The binder covers a mixed surface on its target: a greasy patch built from strand and loop residues, flanked by acidic side chains, with a helix on one side and the aromatic end of the chain on the other. The target is an antitoxin of the HicB family from Solobacterium moorei, and the sequence shown may be only one domain of it. Antitoxins of this family typically neutralize a partner toxin called HicA. The binder is a minibinder of 88 residues. Every structure and every verdict on binding here is computed, and no experiment stands behind them.

Target sequence: MEVSFMLSVYPACFFIENEGYSVIFPDLNYLATEGETLSDALNNATECLASYLYKPLPDQIINPPSKLADVSLEKVAKKINSSVEAGSFVKLVSVDAEQYAKKYF

Starting binder sequence: MNIFEYVKELFKDIRKFEKKVNKESGLDIKILSSAFPFGNKIYLFVRRKNGPISKENLEKLHDLLEEKAKELAKKGVKLEFYIILAKQ

Folding the sequences together gives this model.
């Protein structure tokens, strides 16, 4: 079974904002994106991860993914001089490389 | 640097730009914004929501994105954009 060779899974912090969510991937040099709703933020996080993998950005730093339990909202927020609003969470974001490539590349 | 304020303001500005382009030009695009909090760059992946984009509309979209890039450059922000052409 070769599914693990095609799947990329990284934890992301979803911070609640007054007008939506901010998303941070701590293992990808704190790569950030956003969404106006939870659904938008989840979809954008997936597309952000996929785009990062298929169109590497300058100064790209890719670390192995952290375990979900090891990611602290408070530590990530502190690193970027921010705070954690109630309801913020950490979630694994996965990319189906074949599906994304079929649609956009 | 105060990353959430910086990044959030950039993301809000790009959302306003996306809505303005769609309303005024009818290009029907989606912009995916991303940034690294420790730099001065914002990255845009831009695609038409449905179907391929015509050559005329691609040129218009490119000009609008270049105009936005010049605006952000005056504020010390480097905008890099990638227009995603639909397949099939």

In the starting model, the binder's first helix runs along the target's Ser22, Ile24 and Ile80 and past the acidic Glu17, Glu34 and Glu36. Its first strand pairs with the target around Ala32 and Thr33. The loop that follows puts Phe36, Pro37 and Phe38 over Tyr30, Leu31 and Ile80, and the later strands reach Lys55 and Tyr104. Each round tests substitutions on the best design so far, the incumbent.

Does combining Phe4 to Trp with Tyr82 to Phe reduce the binder's affinity for the target?

Result: No, affinity is predicted to increase, and the double variant becomes the incumbent. On the first helix, Phe4 touches the target's Ser22, Ile24 and Ile80; Trp4 keeps the two isoleucines and adds Ala32. On the third strand, Tyr82 rests on Lys55, while Phe82 has no lasting contact. The larger aromatic ring may suit this greasy patch, but the round cannot divide the credit.

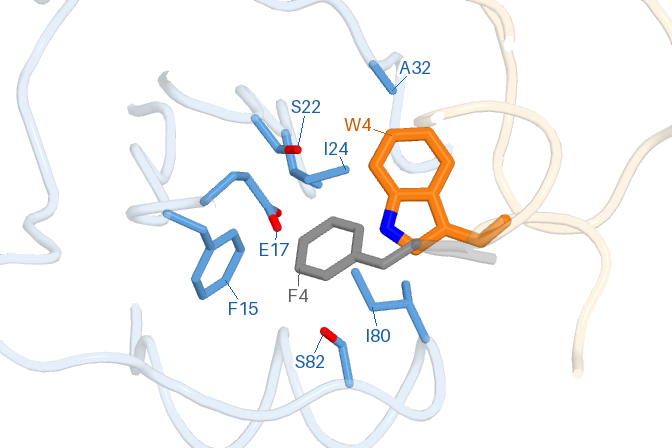
Phe4 to Trp, with the old side chain in gray, the new one in orange and target residues, including Ile24, Ala32 and Ile80, in blue. The close-ups each come from a single predicted structure, whose polar contacts are dashed; the text counts only contacts that most of the models share.

With respect to the target, does the Leu85 to Pro variant of the binder bind more tightly than the incumbent?

Result: Yes, it is predicted to bind more tightly, and it takes over as incumbent. Position 85 is in a loop near the binder's end. Leu85 has no steady partner, and Pro85 only grazes the target's Tyr104. Elsewhere, the binder's Phe45 leaves Tyr100 and Tyr104 for Ser51 and Lys55, and Phe36 gains Leu57. The gain belongs to this single substitution, but the contacts don't clearly explain it.

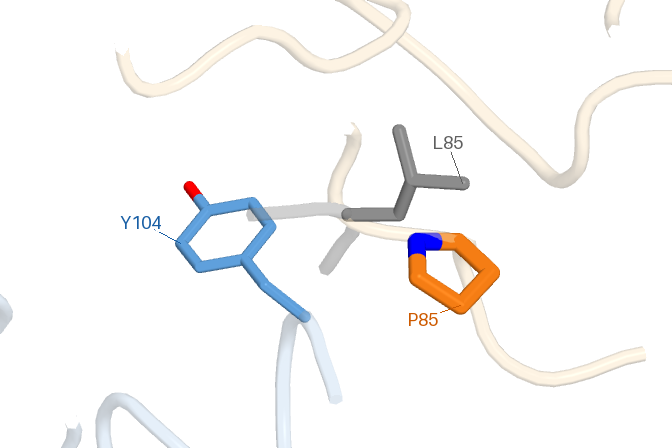
Leu85 to Pro beside the target's Tyr104, with the old binder laid onto the new pose.

I hope you don't mind my asking, but does pairing Ala35 to Ile with Phe36 to Glu reduce how well the binder holds onto the target?

Result: Yes, the predicted hold is reduced, and by a large margin, so the incumbent stays. Ile35, at the end of the first strand, keeps the backbone hydrogen bond to the target's Ala32. In the next loop, Phe36 lies against Asn29, Leu31, Tyr52 and Leu57, whereas Glu36 is left with a hydrogen bond to Tyr52. A charged side chain is probably a poor replacement for an aromatic one here, though Ile35 may share the blame.

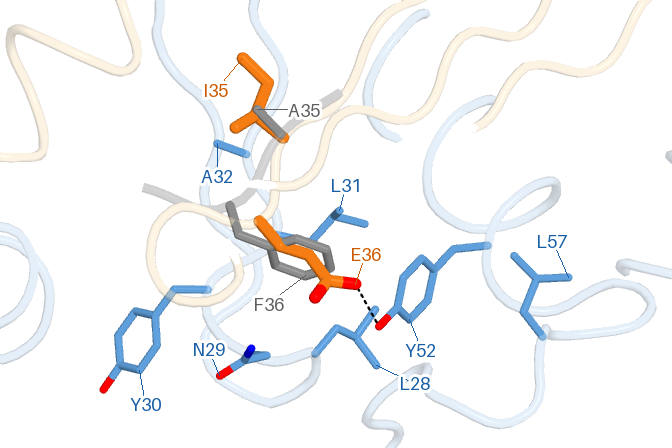
Phe36 to Glu and Ala35 to Ile, near the target's Asn29, Leu31, Tyr52 and Leu57.

How would binding to the target shift if the binder took on Lys12 to Arg and Phe82 to Tyr?

Result: It would probably not shift, and the incumbent is kept. Lys12, on the first helix, only brushes the target's Glu19, and Arg12 does the same. Phe82 now touches Lys55 and Leu57; Tyr82 keeps Lys55 alone. Arginine preserves the positive charge and tyrosine the aromatic ring, which may be why little changes.

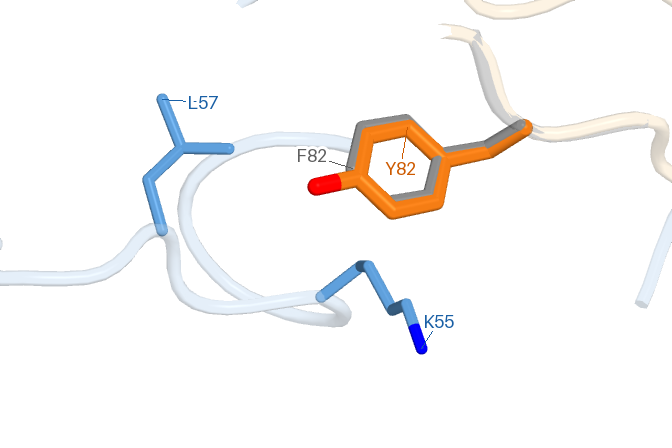
Phe82 to Tyr, near the target's Lys55 and Leu57.

Would the binder bind better or worse after Pro37 to Val and Pro85 to Leu?

Result: Worse, apparently, according to the prediction, and the incumbent stands. In the loop after the first strand, Pro37 sits on the target's Tyr30 and Ile80, while Val37 just reaches Asn29. Leu85 loses the light touch on Tyr104. Nearby, Phe82 comes off Lys55, and Ile84 comes off Tyr104 and Phe105. The lost contacts fit the weaker result, but either substitution could be responsible.

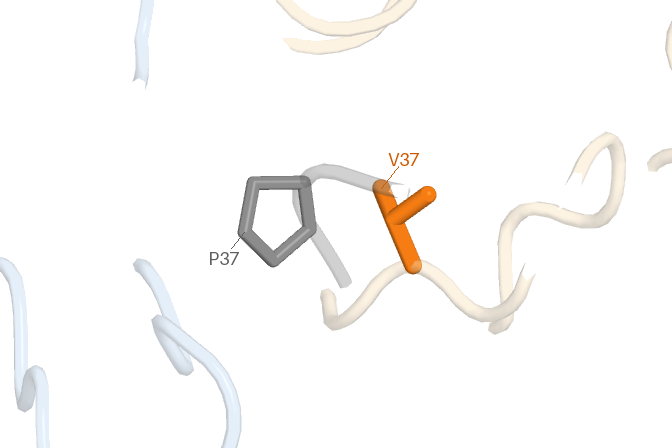
Pro37 to Val, with the old binder laid onto the new pose and no target residue close enough to be drawn.

Does Lys19 to Arg together with Ser34 to Leu reduce the binder's affinity for the target?

Result: No, affinity is predicted to increase, and this pair is carried forward as the new incumbent. Arg19, at the far end of the first helix, keeps the salt bridge that Lys19 makes with the target's Glu36. On the first strand, Ser34 lightly meets Leu31, Ala32 and Cys48, while Leu34 settles firmly against Leu31, Cys48 and Tyr52. A greasy side chain plausibly suits this pocket better than a small polar one, although the two changes arrive together.

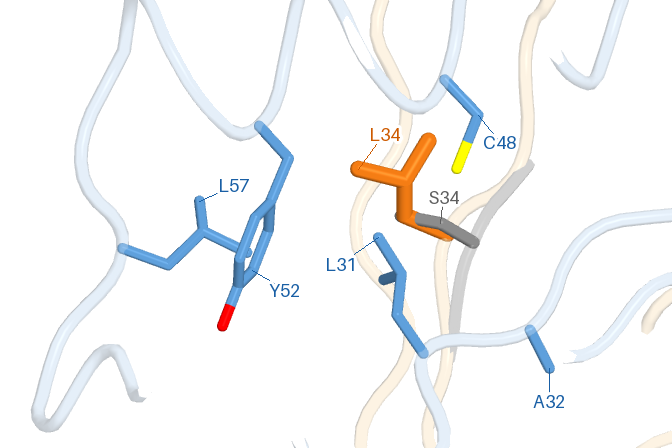
Ser34 to Leu, near the target's Leu31, Cys48 and Tyr52.

With respect to the target, does the Leu32 to Ile variant of the binder bind more tightly than the incumbent?

Result: No, predicted binding is essentially unchanged, so the incumbent remains. Leu32 sits on the first strand against the target's Asn44 and Glu47. Ile32 keeps both and adds Cys48. The two side chains are similar in size and equally greasy, which probably explains the tie.

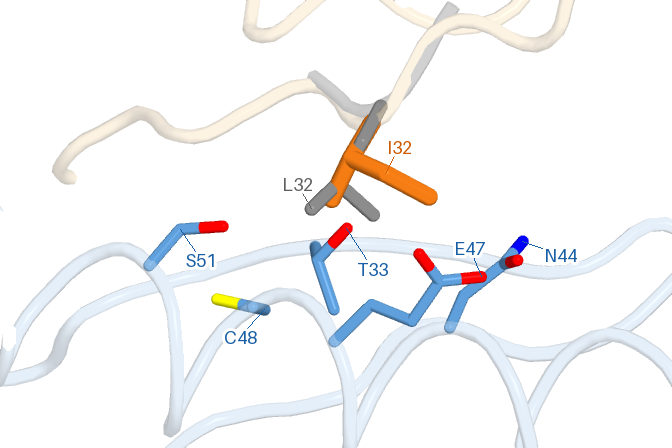
Leu32 to Ile, near the target's Asn44, Glu47 and Cys48.

I hope you don't mind my asking, but does combining Leu32 to Phe with Leu34 to Ala reduce how well the binder holds onto the target?

Result: Yes, the predicted hold is reduced, and the incumbent stays. Phe32 still meets the target's Asn44 and Glu47. Ala34, however, only skims Leu31, Ala32 and Cys48, and it loses Tyr52. The neighboring Lys30 also gives up its hydrogen bond to Asn44 and its salt bridge with Glu47. Alanine may be too small to fill the space leucine occupied, but the bulkier Phe32 could also contribute.

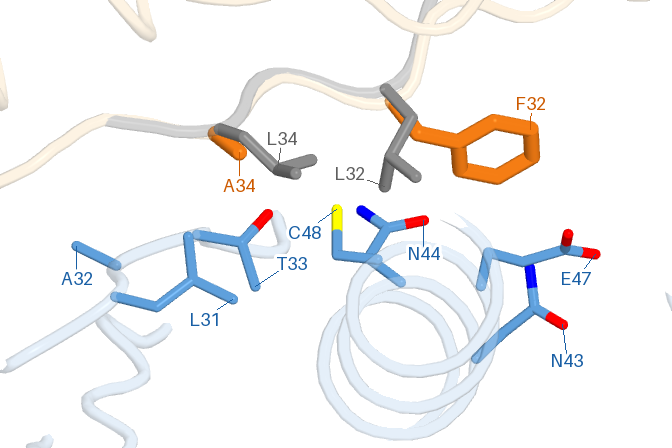
Leu32 to Phe and Leu34 to Ala, near the target's Leu31, Asn44, Glu47 and Cys48.

How would binding to the target shift if the binder took on Ser33 to Lys and Lys87 to Tyr?

Result: It would likely weaken, by the model's estimate, and the incumbent is unchanged. Lys33, on the first strand, keeps the backbone hydrogen bond to the target's Thr33 and adds a salt bridge with Glu34. In the last loop, Lys87 rests on Phe105, but Tyr87 makes only light contact there and with Tyr104. Phe11 leaves Ala32 and Arg15 leaves Glu34. The added charge pair evidently doesn't make up for the rest, and the round can't say which substitution costs more.

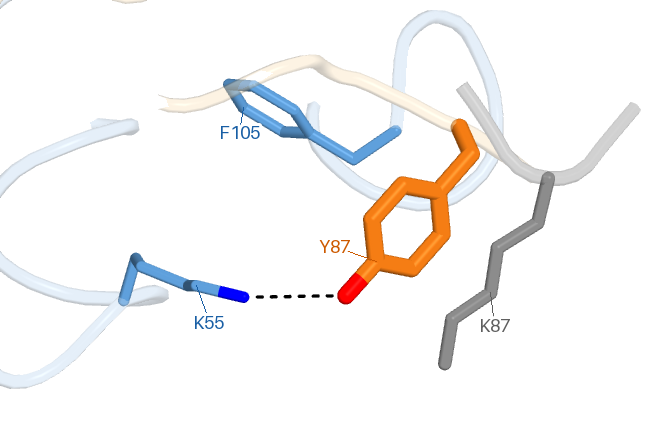
Lys87 to Tyr, near the target's Lys55 and Phe105, with the old binder laid onto the new pose.

Would the binder bind better or worse after Lys8 to Arg and Arg15 to Ile?

Result: Neither; predicted binding should be similar, and the incumbent is retained. Both positions are on the first helix. Arg8 keeps the salt bridge that Lys8 forms with the target's Glu17. Ile15 loses Arg15's salt bridge with Glu34 but still lies against Glu34 and Glu36. That remaining contact may be enough to offset the lost charge pair.

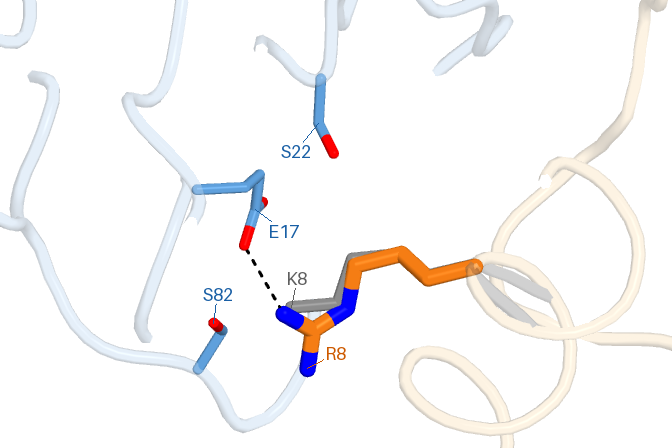
Lys8 to Arg, near the target's Glu17, Ser22 and Ser82.

Does Ser33 to Ile alongside Phe36 to Tyr reduce the binder's affinity for the target?

Result: No, predicted affinity seems steady, and the incumbent holds its place. Ile33 keeps the backbone hydrogen bond to the target's Thr33 and also touches Glu34. Tyr36 stays on Asn29 and Leu31, and adds hydrogen bonds to Tyr52 and Asp59. Keeping an aromatic ring at position 36 probably preserves most of what Phe36 provides.

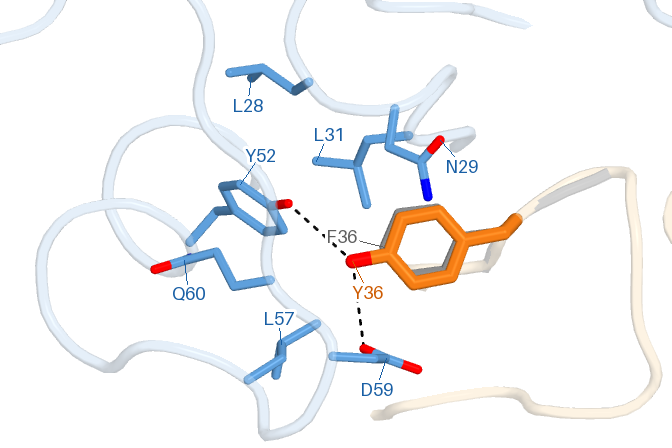
Phe36 to Tyr, near the target's Asn29, Leu31, Tyr52 and Asp59.

With respect to the target, does the variant of the binder with Phe11 to Leu and Arg15 to Gln bind more tightly than the incumbent?

Result: No; binding is predicted to be weaker, and the incumbent stays. On the first helix, Phe11 covers the target's Ala32, Thr33 and Glu34, while Leu11 loses Ala32. Gln15 replaces Arg15's salt bridge with hydrogen bonds to Glu34 and Glu36. The smaller, non-aromatic Leu11 may cover less of the surface, but the two effects aren't separated.

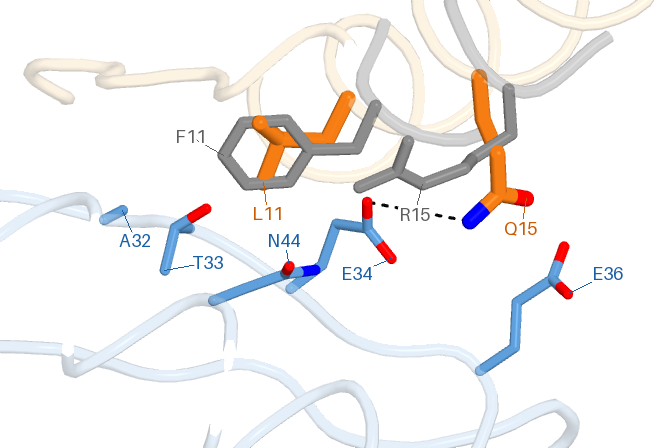
Phe11 to Leu and Arg15 to Gln, near the target's Ala32, Thr33, Glu34 and Glu36.

I hope you don't mind my asking, but does joining Phe11 to Glu with Ala35 to Val reduce how well the binder holds onto the target?

Result: Yes, the hold is predicted to be reduced, and the incumbent is kept. Glu11 touches only the target's Glu34, losing Ala32 and Thr33. Val35 keeps the backbone hydrogen bond to Ala32. Two negative charges side by side are likely unfavorable, though Val35 can't be ruled out as a contributor.

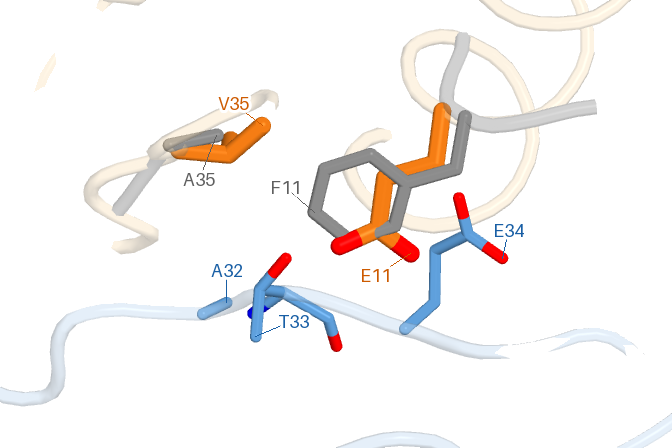
Phe11 to Glu and Ala35 to Val, near the target's Ala32, Thr33 and Glu34.

How would binding to the target shift if the binder took on Lys8 to Arg alone?

Result: It would probably not shift, and the incumbent remains. As before, Arg8 makes the same contact and salt bridge with the target's Glu17 as Lys8. Either positive charge appears to serve next to this acid.

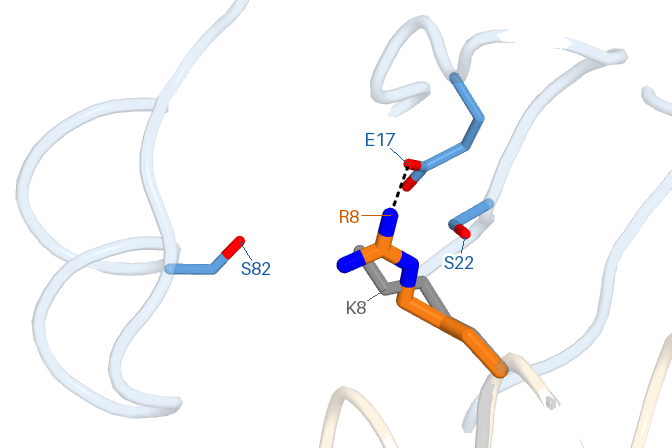
Lys8 to Arg as a single substitution, near the target's Glu17, Ser22 and Ser82.

Would the binder bind better or worse after Phe45 to Met?

Result: Neither; the prediction is about the same, and the incumbent stays. On the second strand, Phe45 reaches the target's Ser51, Lys55 and Phe105, while Met45 keeps only Ser51. Leu34 also loses Tyr52, and Phe82 loses Leu57. These losses would suggest a weaker design, so the contacts don't explain the tie.

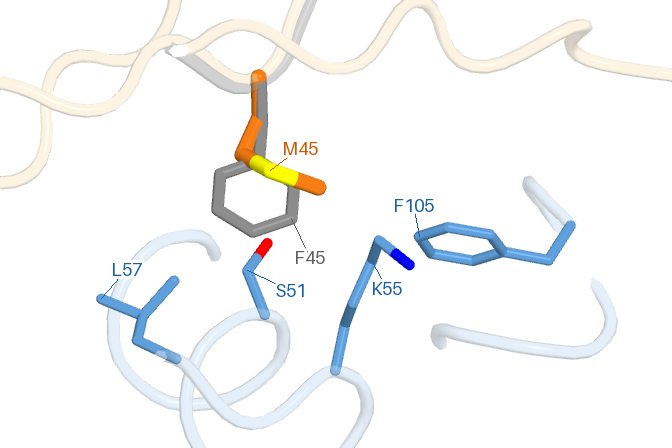
Phe45 to Met, near the target's Ser51, Lys55, Leu57 and Phe105.

Does Arg15 to Asn combined with Leu32 to Ala reduce the binder's affinity for the target?

Result: Yes, affinity is predicted to decrease, and the incumbent is not replaced. Asn15 trades the salt bridge with the target's Glu34 for a hydrogen bond and still touches Glu36. Ala32 loses Asn44 and only skims Glu47, and the neighboring Lys30 drops its salt bridge with Glu47. The small alanine probably leaves part of the surface uncovered, but Asn15 may matter too.

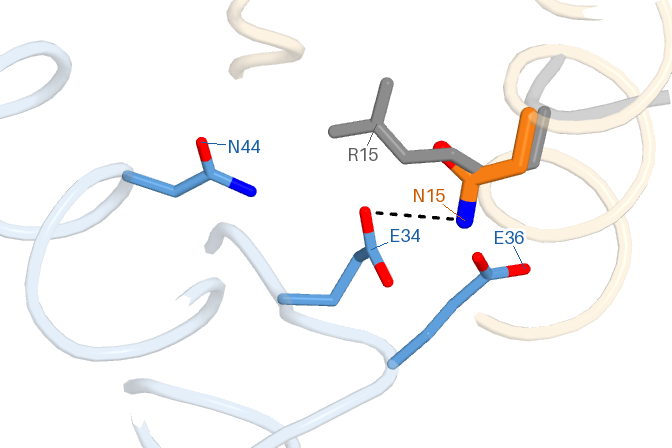
Arg15 to Asn, near the target's Glu34, Glu36 and Asn44.

The overall best is therefore the design that gained Arg19 and Leu34, which also carries Trp4, Phe82 and Pro85. It is predicted to be far better than the starting binder.

Best binder sequence: MNIWEYVKELFKDIRKFERKVNKESGLDIKILSLAFPFGNKIYLFVRRKNGPISKENLEKLHDLLEEKAKELAKKGVKLEFFIIPAKQ

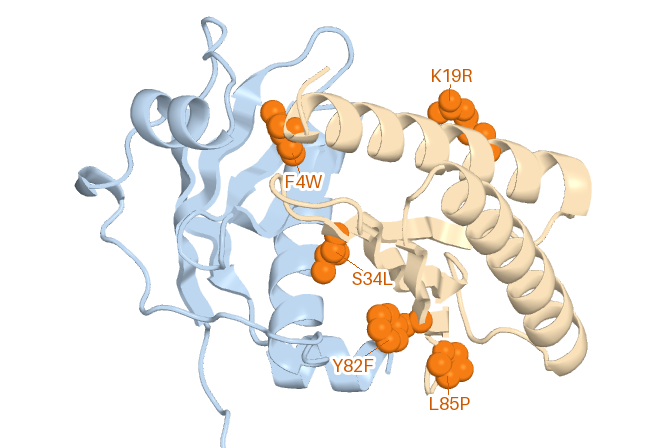
The whole complex, with the target in pale blue, the binder in pale orange and the side chains that differ from the start as orange spheres.

What does this target want from a binder? The predictions favor large, greasy side chains over its central patch: Trp at 4, Phe at 11, Leu at 34, and Leu or Ile at 32. Position 36 looks best kept aromatic, since Tyr is tolerated while the round with Glu falls far behind. Pro37 appears worth keeping, and Pro85 helps on its own for reasons the contacts don't show.

Around the target's acids, positive charge fits at 8 and 19, where Lys and Arg both make the salt bridge. Position 15 is less strict: Ile is tolerated, while Gln and Asn appear only in weaker pairs. Positions 45 and 82 also accept some change.

The things to avoid are acidic side chains at 11 and 36 and shrinking 32 or 34 to alanine. Most of these warnings come from paired substitutions, so they are best treated as leads to test one at a time.